The starting design is a nanobody (VHH) modelled against the tRNA-binding domain of methionine--tRNA ligase from Methanoregula boonei, where it rests mainly on the target's strands. All structures and outcomes here are computed predictions, and none has been measured in a lab.

Target sequence: DFSKVEIKTGKVLAAESIPKSSKLLKLQVDIGGETRQIVSGIAAFYKPDELVGKDVIVLTNLAPAKIFGVESNGMILAAGDAASLLTPLKPVEPGTKIR

Starting nanobody, numbered sequentially rather than by an antibody scheme: ELQLVESGGGLVQAGGSLTVSCAASGFTFDDDIMHWSRQAPGKERELVATILDSGRTGYADTVKGRFTISRDNAKNTLYLQMNSLKPEDTAMYYCARRPPGKPSKTYWGQGTQVTVSG

Computed backbone of the complex, before any changes:
């Protein structure tokens, strides 16, 4: 089952708060020639402006979901209770496959 | 068909200013997300500035306060005004387009070289 998971690096192009939600951000994430809209519960830990241009790790083969009425097409990976976002230690192109 | 063509690059002294532009043809800016990225020799391409269809902007920390992204939808043109240029800003500057929809493919221009001396 784990072999069915597709994980790629991504670059955050844009981040916005979602109206009436204090917990959710709407992100536009480049995963290598394709941009994904992703809703993530990281607003308590990250402000939108600090995420622009940052590299993140994206689970890319989830079924689309609506979260708080907003479509989400992926998941950004984070560690721990403080939602510490995972990022490549050395720079890589967006869309680099995690193996 | 669809083209993005950057222009306005050149040689400029440190502390100077320069505006680069990106002309689009074969489509119009409607709900697109547009951005500028740059690549210095030997480095990975990095995001510089983003502008959403709403007009909201975002900037990488390295350029915040010095660079301004804007667009003129009537002219199908994206701009990057660069002030207080530093030698570290030397790079090939690319405009890129993210059309709305899913999946949203990235379209890149050929780039315009900005060289900051001094």
């Amino acid at each position: 089952d784990f072999s069915k998971v597709e994980i790629k690096t991504g670059k955050v192009l844009a981040a916005e708060s979602i109206p009436k939600s204090s917990k959710l951000l709407k992100l536009q994430v480049d995963i290598g020639g394709e941009t994904r809209q992703i809703v993530s519960g990281i607003a308590a830990f990250y402000k939108p402006d600090e995420l622009v241009g940052k590299d993140v790790i994206v689970l890319t083969n989830l079924a689309p979901a609506k979260i708080f009425g907003v479509e989400s097409n992926g998941m950004i990976l984070a560690a721990g209770d403080a939602a510490s976002l995972l990022t490549p230690l050395k720079p890589v192109e967006p869309g680099t496959k995690i193996r | 068909e669809l083209q993005l063509v950057e222009s306005g690059g050149g040689l400029v002294q440190a502390g100077g200013s320069l505006t680069v532009s990106c002309a689009a043809s074969g489509f119009t800016f409607d709900d697109d997300i547009m951005h500028w990225s740059r690549q210095a020799p030997g480095k990975e391409r990095e995001l510089v500035a983003t502008i959403l269809d709403s007009g909201r902007t975002g900037y990488a920390d390295t350029v915040k306060g010095r660079f301004t992204i804007s667009r003129d939808n009537a002219k199908n043109t994206l701009y990057l005004q660069m002030n207080s240029l530093k030698p570290e800003d030397t790079a090939m500057y690319y405009c890129a387009r993210r059309p709305p929809g899913k999946p949203s493919k990235t379209y890149w221009g050929q780039g315009t070289q900005v060289t900051v001396s001094g």

The binder's H35, L47, T50 and R98 gather around target L13. From CDR3, R98 also forms a salt bridge with target D30 and a hydrogen bond with target T35, while S104 and T106 pair their backbones with target T35 and G33. In CDR1, I33 leans on target Q28, and in CDR2, L52 covers target A14. Further salt bridges join binder R56 to target E16 and binder D61 to target K54.

The first variant mutates P to V at position 100, in CDR3, and predicted binding is unchanged. Neither residue keeps a steady contact with the target, which may be why freeing the backbone from proline's ring matters little. The starting design remains the baseline, the best design so far.

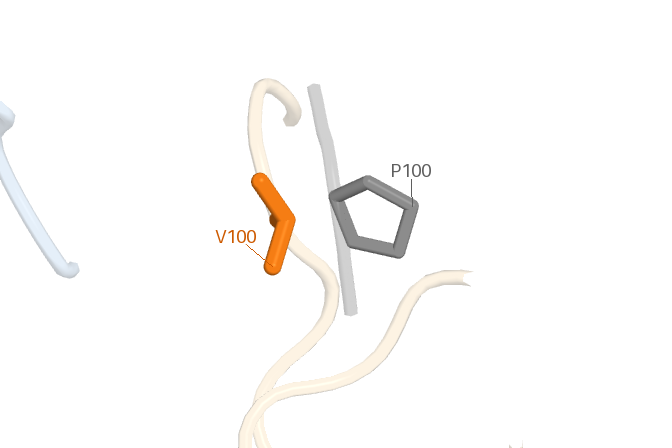
P to V at position 100, with the old side chain gray and the new one orange; target residues, blue in close-ups, are too distant to appear here. Throughout, dashed lines are the polar contacts of just the one model drawn; a bond that most other predictions lack is treated as absent in the text.

Changing D to Y at position 31 and I to L at position 33, both in CDR1, along with P to V at position 100, gives a better predicted binder. L33 keeps isoleucine's contact with target Q28 and also reaches target L13, while positions 31 and 100 make no lasting contact. The extra hydrophobic packing may help, but its effect is not isolated. All three mutations enter the baseline.

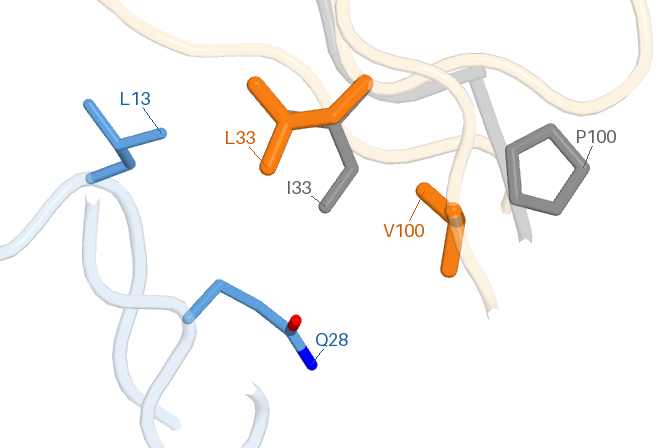
I to L at position 33 and P to V at position 100, with target L13 and Q28.

The next variant combines Y to M at position 59, R to L at position 98 and S to D at position 104, for a large predicted loss. Y59, in CDR2, and S104 only graze the target in the baseline, whereas R98 engages target L13, D30 and T35. The variant cannot be placed reliably, so its contacts are unknown. Removing a positive charge and adding a negative one near target D30 and E34 is a plausible cause. The baseline stands.

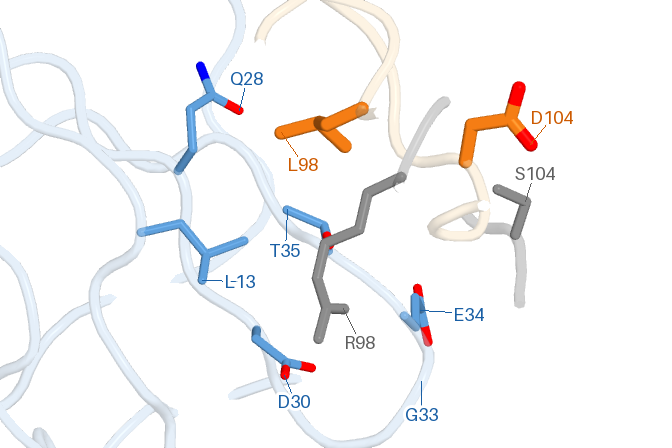
R to L at position 98 and S to D at position 104, with target L13, Q28, D30, G33, E34 and T35.

With L to I at position 33, V to A at position 100 and S to G at position 104, predicted binding is reduced. Isoleucine, which branches closer to the backbone, touches target Q28 but no longer L13, and binder K64 leaves target D49. A100 has no steady partner, and G104 only brushes the target. No single mutation can be blamed, and none is kept.

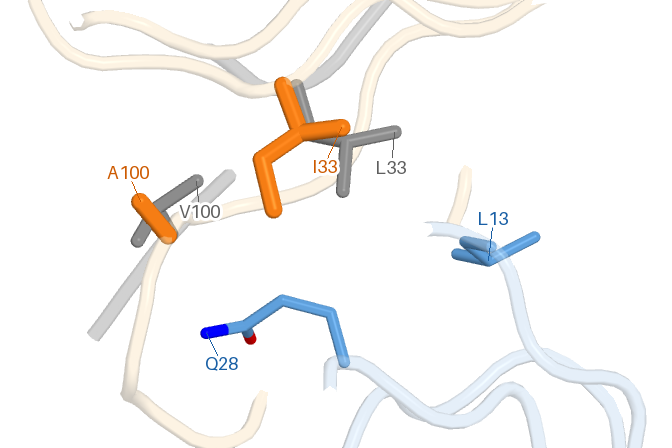
L to I at position 33 and V to A at position 100, with target L13 and Q28.

In CDR2, a variant with T to W at position 50, L to Y at position 52 and Y to V at position 59 is predicted to bind far more weakly. In the baseline, T50 lies against target L13 and hydrogen-bonds to its backbone, while L52 sits on target A14. Bulky aromatic rings may not fit these close quarters, though there is no trustworthy model of the new complex to confirm it. The mutations are dropped.

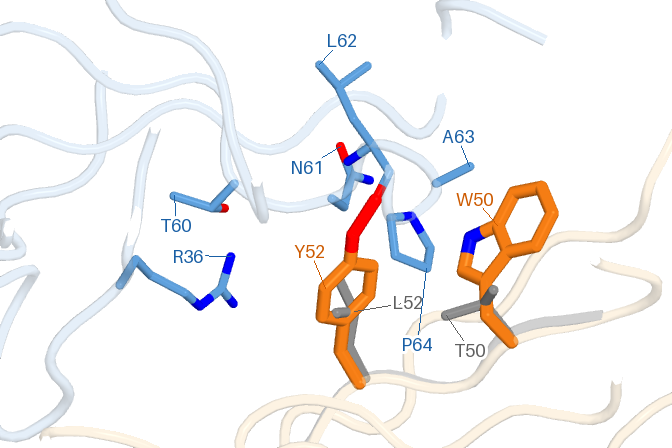
T to W at position 50 and L to Y at position 52, with the old binder laid onto the new pose beside target R36, T60, N61, L62, A63 and P64.

Mutating Y to F at position 59 and K to N at position 105, in CDR3, leaves predicted binding about the same. Before and after, position 59 skims target D49 and V52, and position 105 skims target G33. Neither the tyrosine hydroxyl nor the lysine charge appears essential, and the baseline stays as it is.

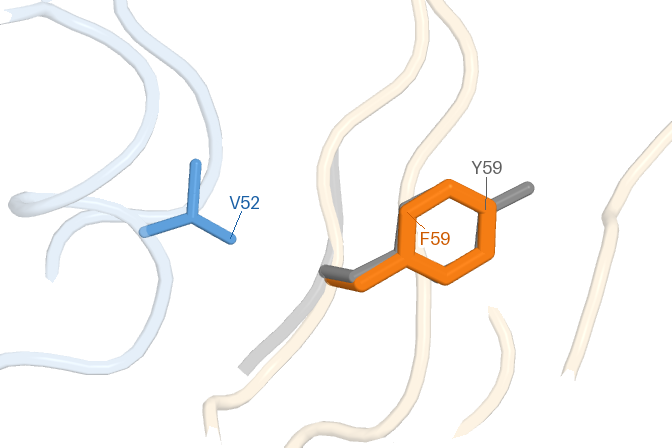
Y to F at position 59, with target V52.

On its own, K to N at position 105 also brings no predicted gain or loss. Asparagine keeps the same faint touch on target G33. Elsewhere, binder T106 gains a hydrogen bond and R98 loses one, with no net effect. The baseline retains lysine.

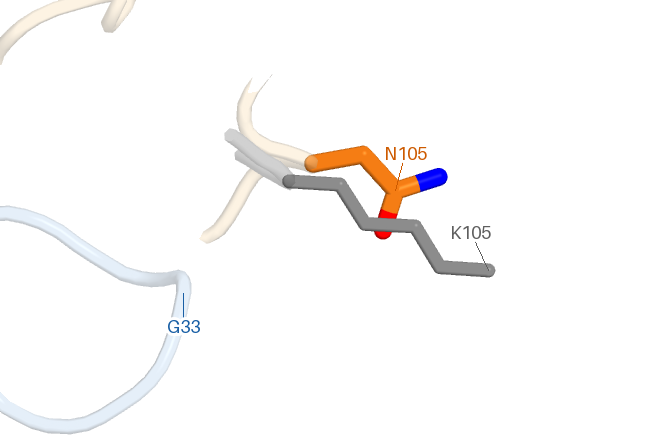
K to N at position 105, with target G33.

Another variant carries F to L at position 29, L to I at position 33 and S to G at position 104, and is predicted to bind about as well as the baseline. Position 29, in CDR1, stays off the interface. I33 again misses target L13, but CDR3 adds contacts with target G33, R36 and N73 that may compensate. The mutations at 33 and 104 also appear in an earlier predicted loss, so their effect seems to depend on what accompanies them. Nothing is carried forward.

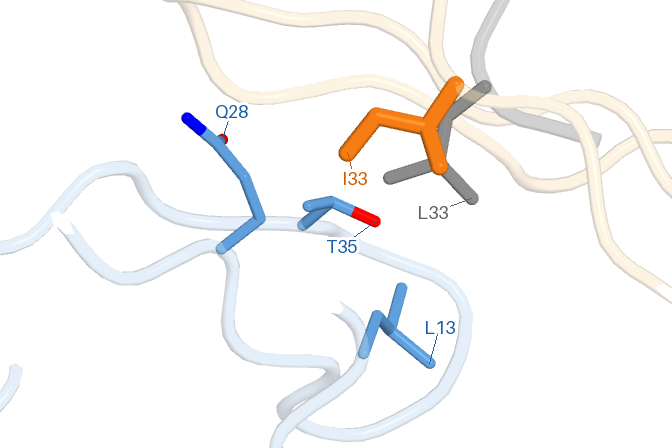
L to I at position 33, with target L13, Q28 and T35.

Changing R to T at position 56, in CDR2, yields a slight predicted gain. In the baseline, arginine lies along target E16, hydrogen-bonds to the backbone of target A15 and forms a salt bridge with target D49. Threonine gives up the last two but keeps the packing and hydrogen-bonds to E16, as binder S54 now does too. Short hydroxyl side chains seem to suit this carboxylate. T56 joins the baseline.

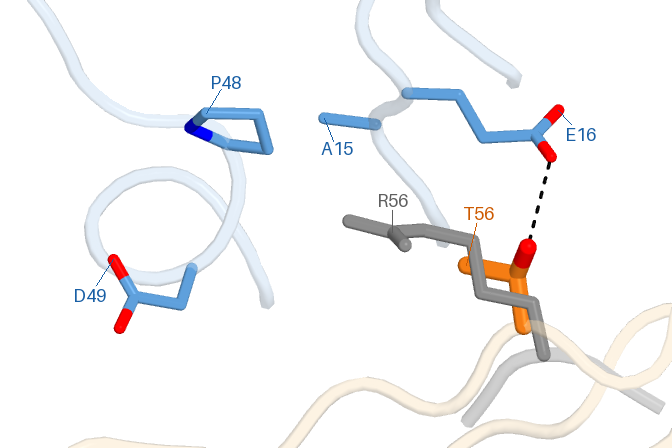
R to T at position 56, with target A15, E16, P48 and D49.

After R to S at position 98, predicted binding is essentially unchanged. Serine loses arginine's packing on target L13 and its salt bridge with target D30, and instead hydrogen-bonds to the backbone and side chain of target T35. The binder also sits differently, so this looks like an alternative arrangement and does not show that arginine's contacts are idle. R98 stays.

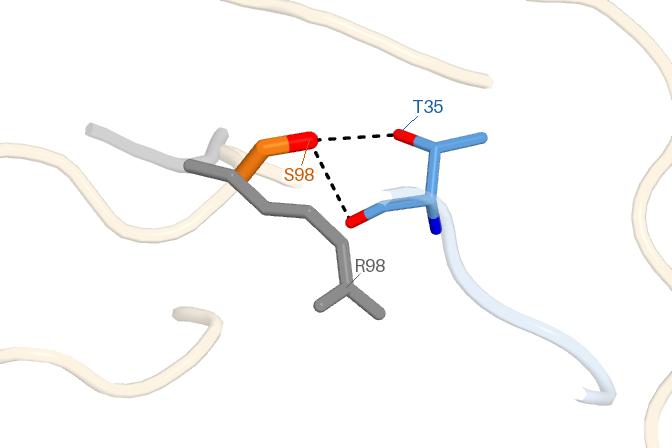
R to S at position 98, with the old binder laid onto the new pose beside target T35.

The variant with T to V at position 106, in CDR3, is predicted to bind more tightly. T106 has no steady contact in the current baseline, whereas valine nestles against target G33 and pairs backbones with it. Binder S104 likewise pairs with target T35. Valine replaces threonine's hydroxyl with a methyl and favors an extended backbone, which may help the loop lie along the target. This becomes the baseline.

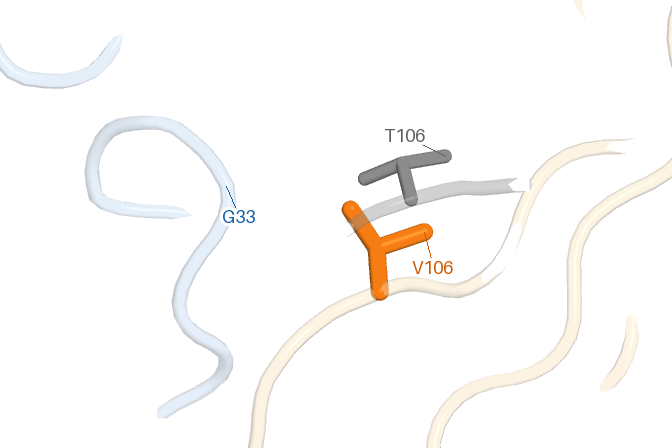
T to V at position 106, with target G33.

Going from V to L at position 106 probably makes a poorer predicted binder. Leucine loses both the packing and the backbone hydrogen bond at target G33, and binder R98 lets go of target T35. Being hydrophobic is apparently not enough, and valine's compact, beta-branched shape may matter too. Valine is retained.

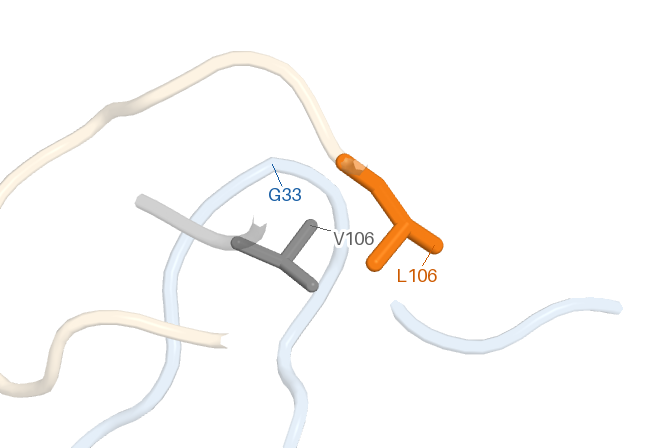
V to L at position 106, with target G33.

Mutating K to Q at position 105 makes no appreciable difference to predicted binding. Like lysine and asparagine, glutamine only grazes target G33, suggesting that this position accepts a range of polar side chains. The baseline holds.

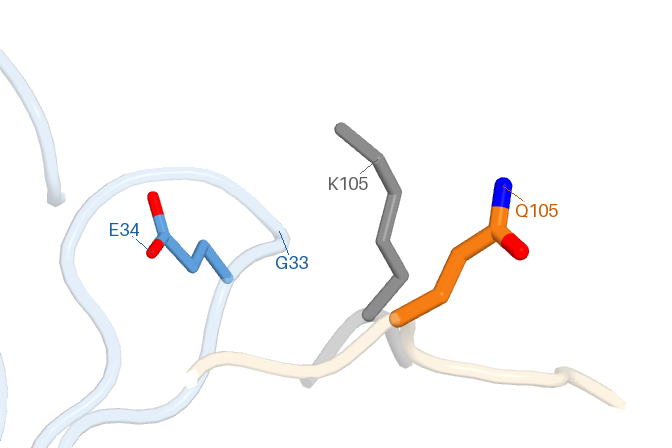
K to Q at position 105, with target G33 and E34.

With P to E at position 99 and P to R at position 103, both in CDR3, predicted binding is improved. E99 just reaches target T35, where P99 had no stable contact. R103 trades proline's packing on target E34, R36 and N73 for a backbone hydrogen bond to E34. The loop's contacts shift: V100 now rests on target T35 and G101 pairs backbones with it, while S104 and V106 lose their backbone pairings. Removing the prolines may permit this rearrangement, though the two mutations are not tested apart. Both enter the baseline.

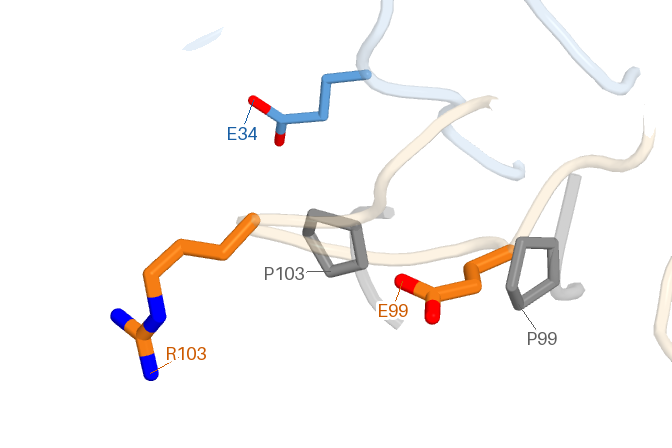
P to E at position 99 and P to R at position 103, with the old binder laid onto the new pose beside target E34.

Pairing S to Y at position 54, in CDR2, with S to H at position 104, in CDR3, produces a predicted loss. Tyrosine keeps serine's hydrogen bond to target E16 and adds packing, but binder T56 loses its hold on that glutamate. Position 104 moves its hydrogen bond from the backbone of target T35 to that of G33, and binder L33 slips off target L13. The larger side chains may displace useful neighbors, though either could be responsible. Both serines stay.

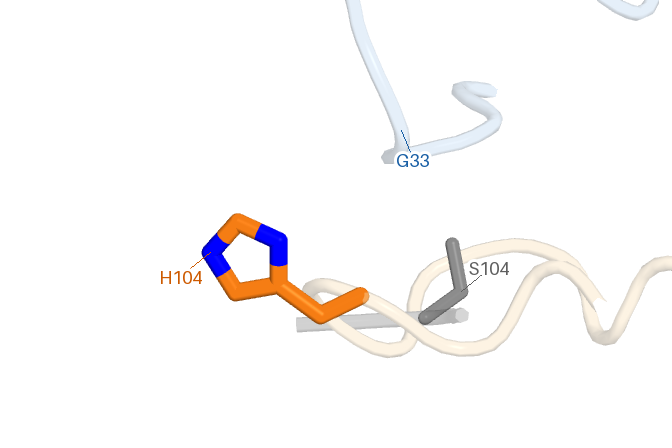
S to H at position 104, with the old binder laid onto the new pose beside target G33.

The best design overall carries Y31, L33, T56, E99, V100, R103 and V106. It is a far better predicted binder than the start, and its interface is modelled with confidence.

Its sequence: ELQLVESGGGLVQAGGSLTVSCAASGFTFDYDLMHWSRQAPGKERELVATILDSGTTGYADTVKGRFTISRDNAKNTLYLQMNSLKPEDTAMYYCARREVGKRSKVYWGQGTQVTVSG

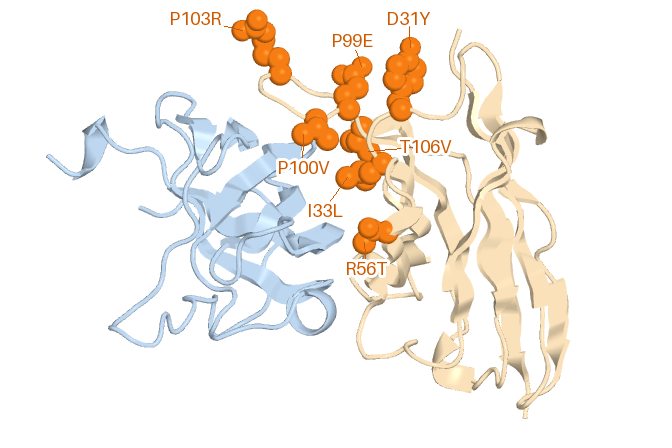
The whole final complex, with the target pale blue, the binder pale orange and side chains that differ from the start as orange spheres.

Against this target, the predictions favor a binder that surrounds target L13 with nonpolar packing, here from L33, L47, T50 and the stem of R98, with L52 over target A14. Small hydroxyl side chains at binder positions 54 and 56 suit target E16. Binder D61 and R98 supply opposite charges to target K54 and D30, although serine at 98 is tolerated in another pose.

In CDR3, the predictions favor a loop that follows target G33 to T35, with hydrogen bonds from G101, R103 and S104, packing from valines at 100 and 106, and the prolines at 99 and 103 replaced together. Position 105 accepts each polar residue tried. The predictions argue against bulky aromatics at 50 and 52, larger rings at 54 and 104, and leucine at 98 with aspartate at 104, though these are seen only in combinations. Leucine at 106 is probably best avoided too.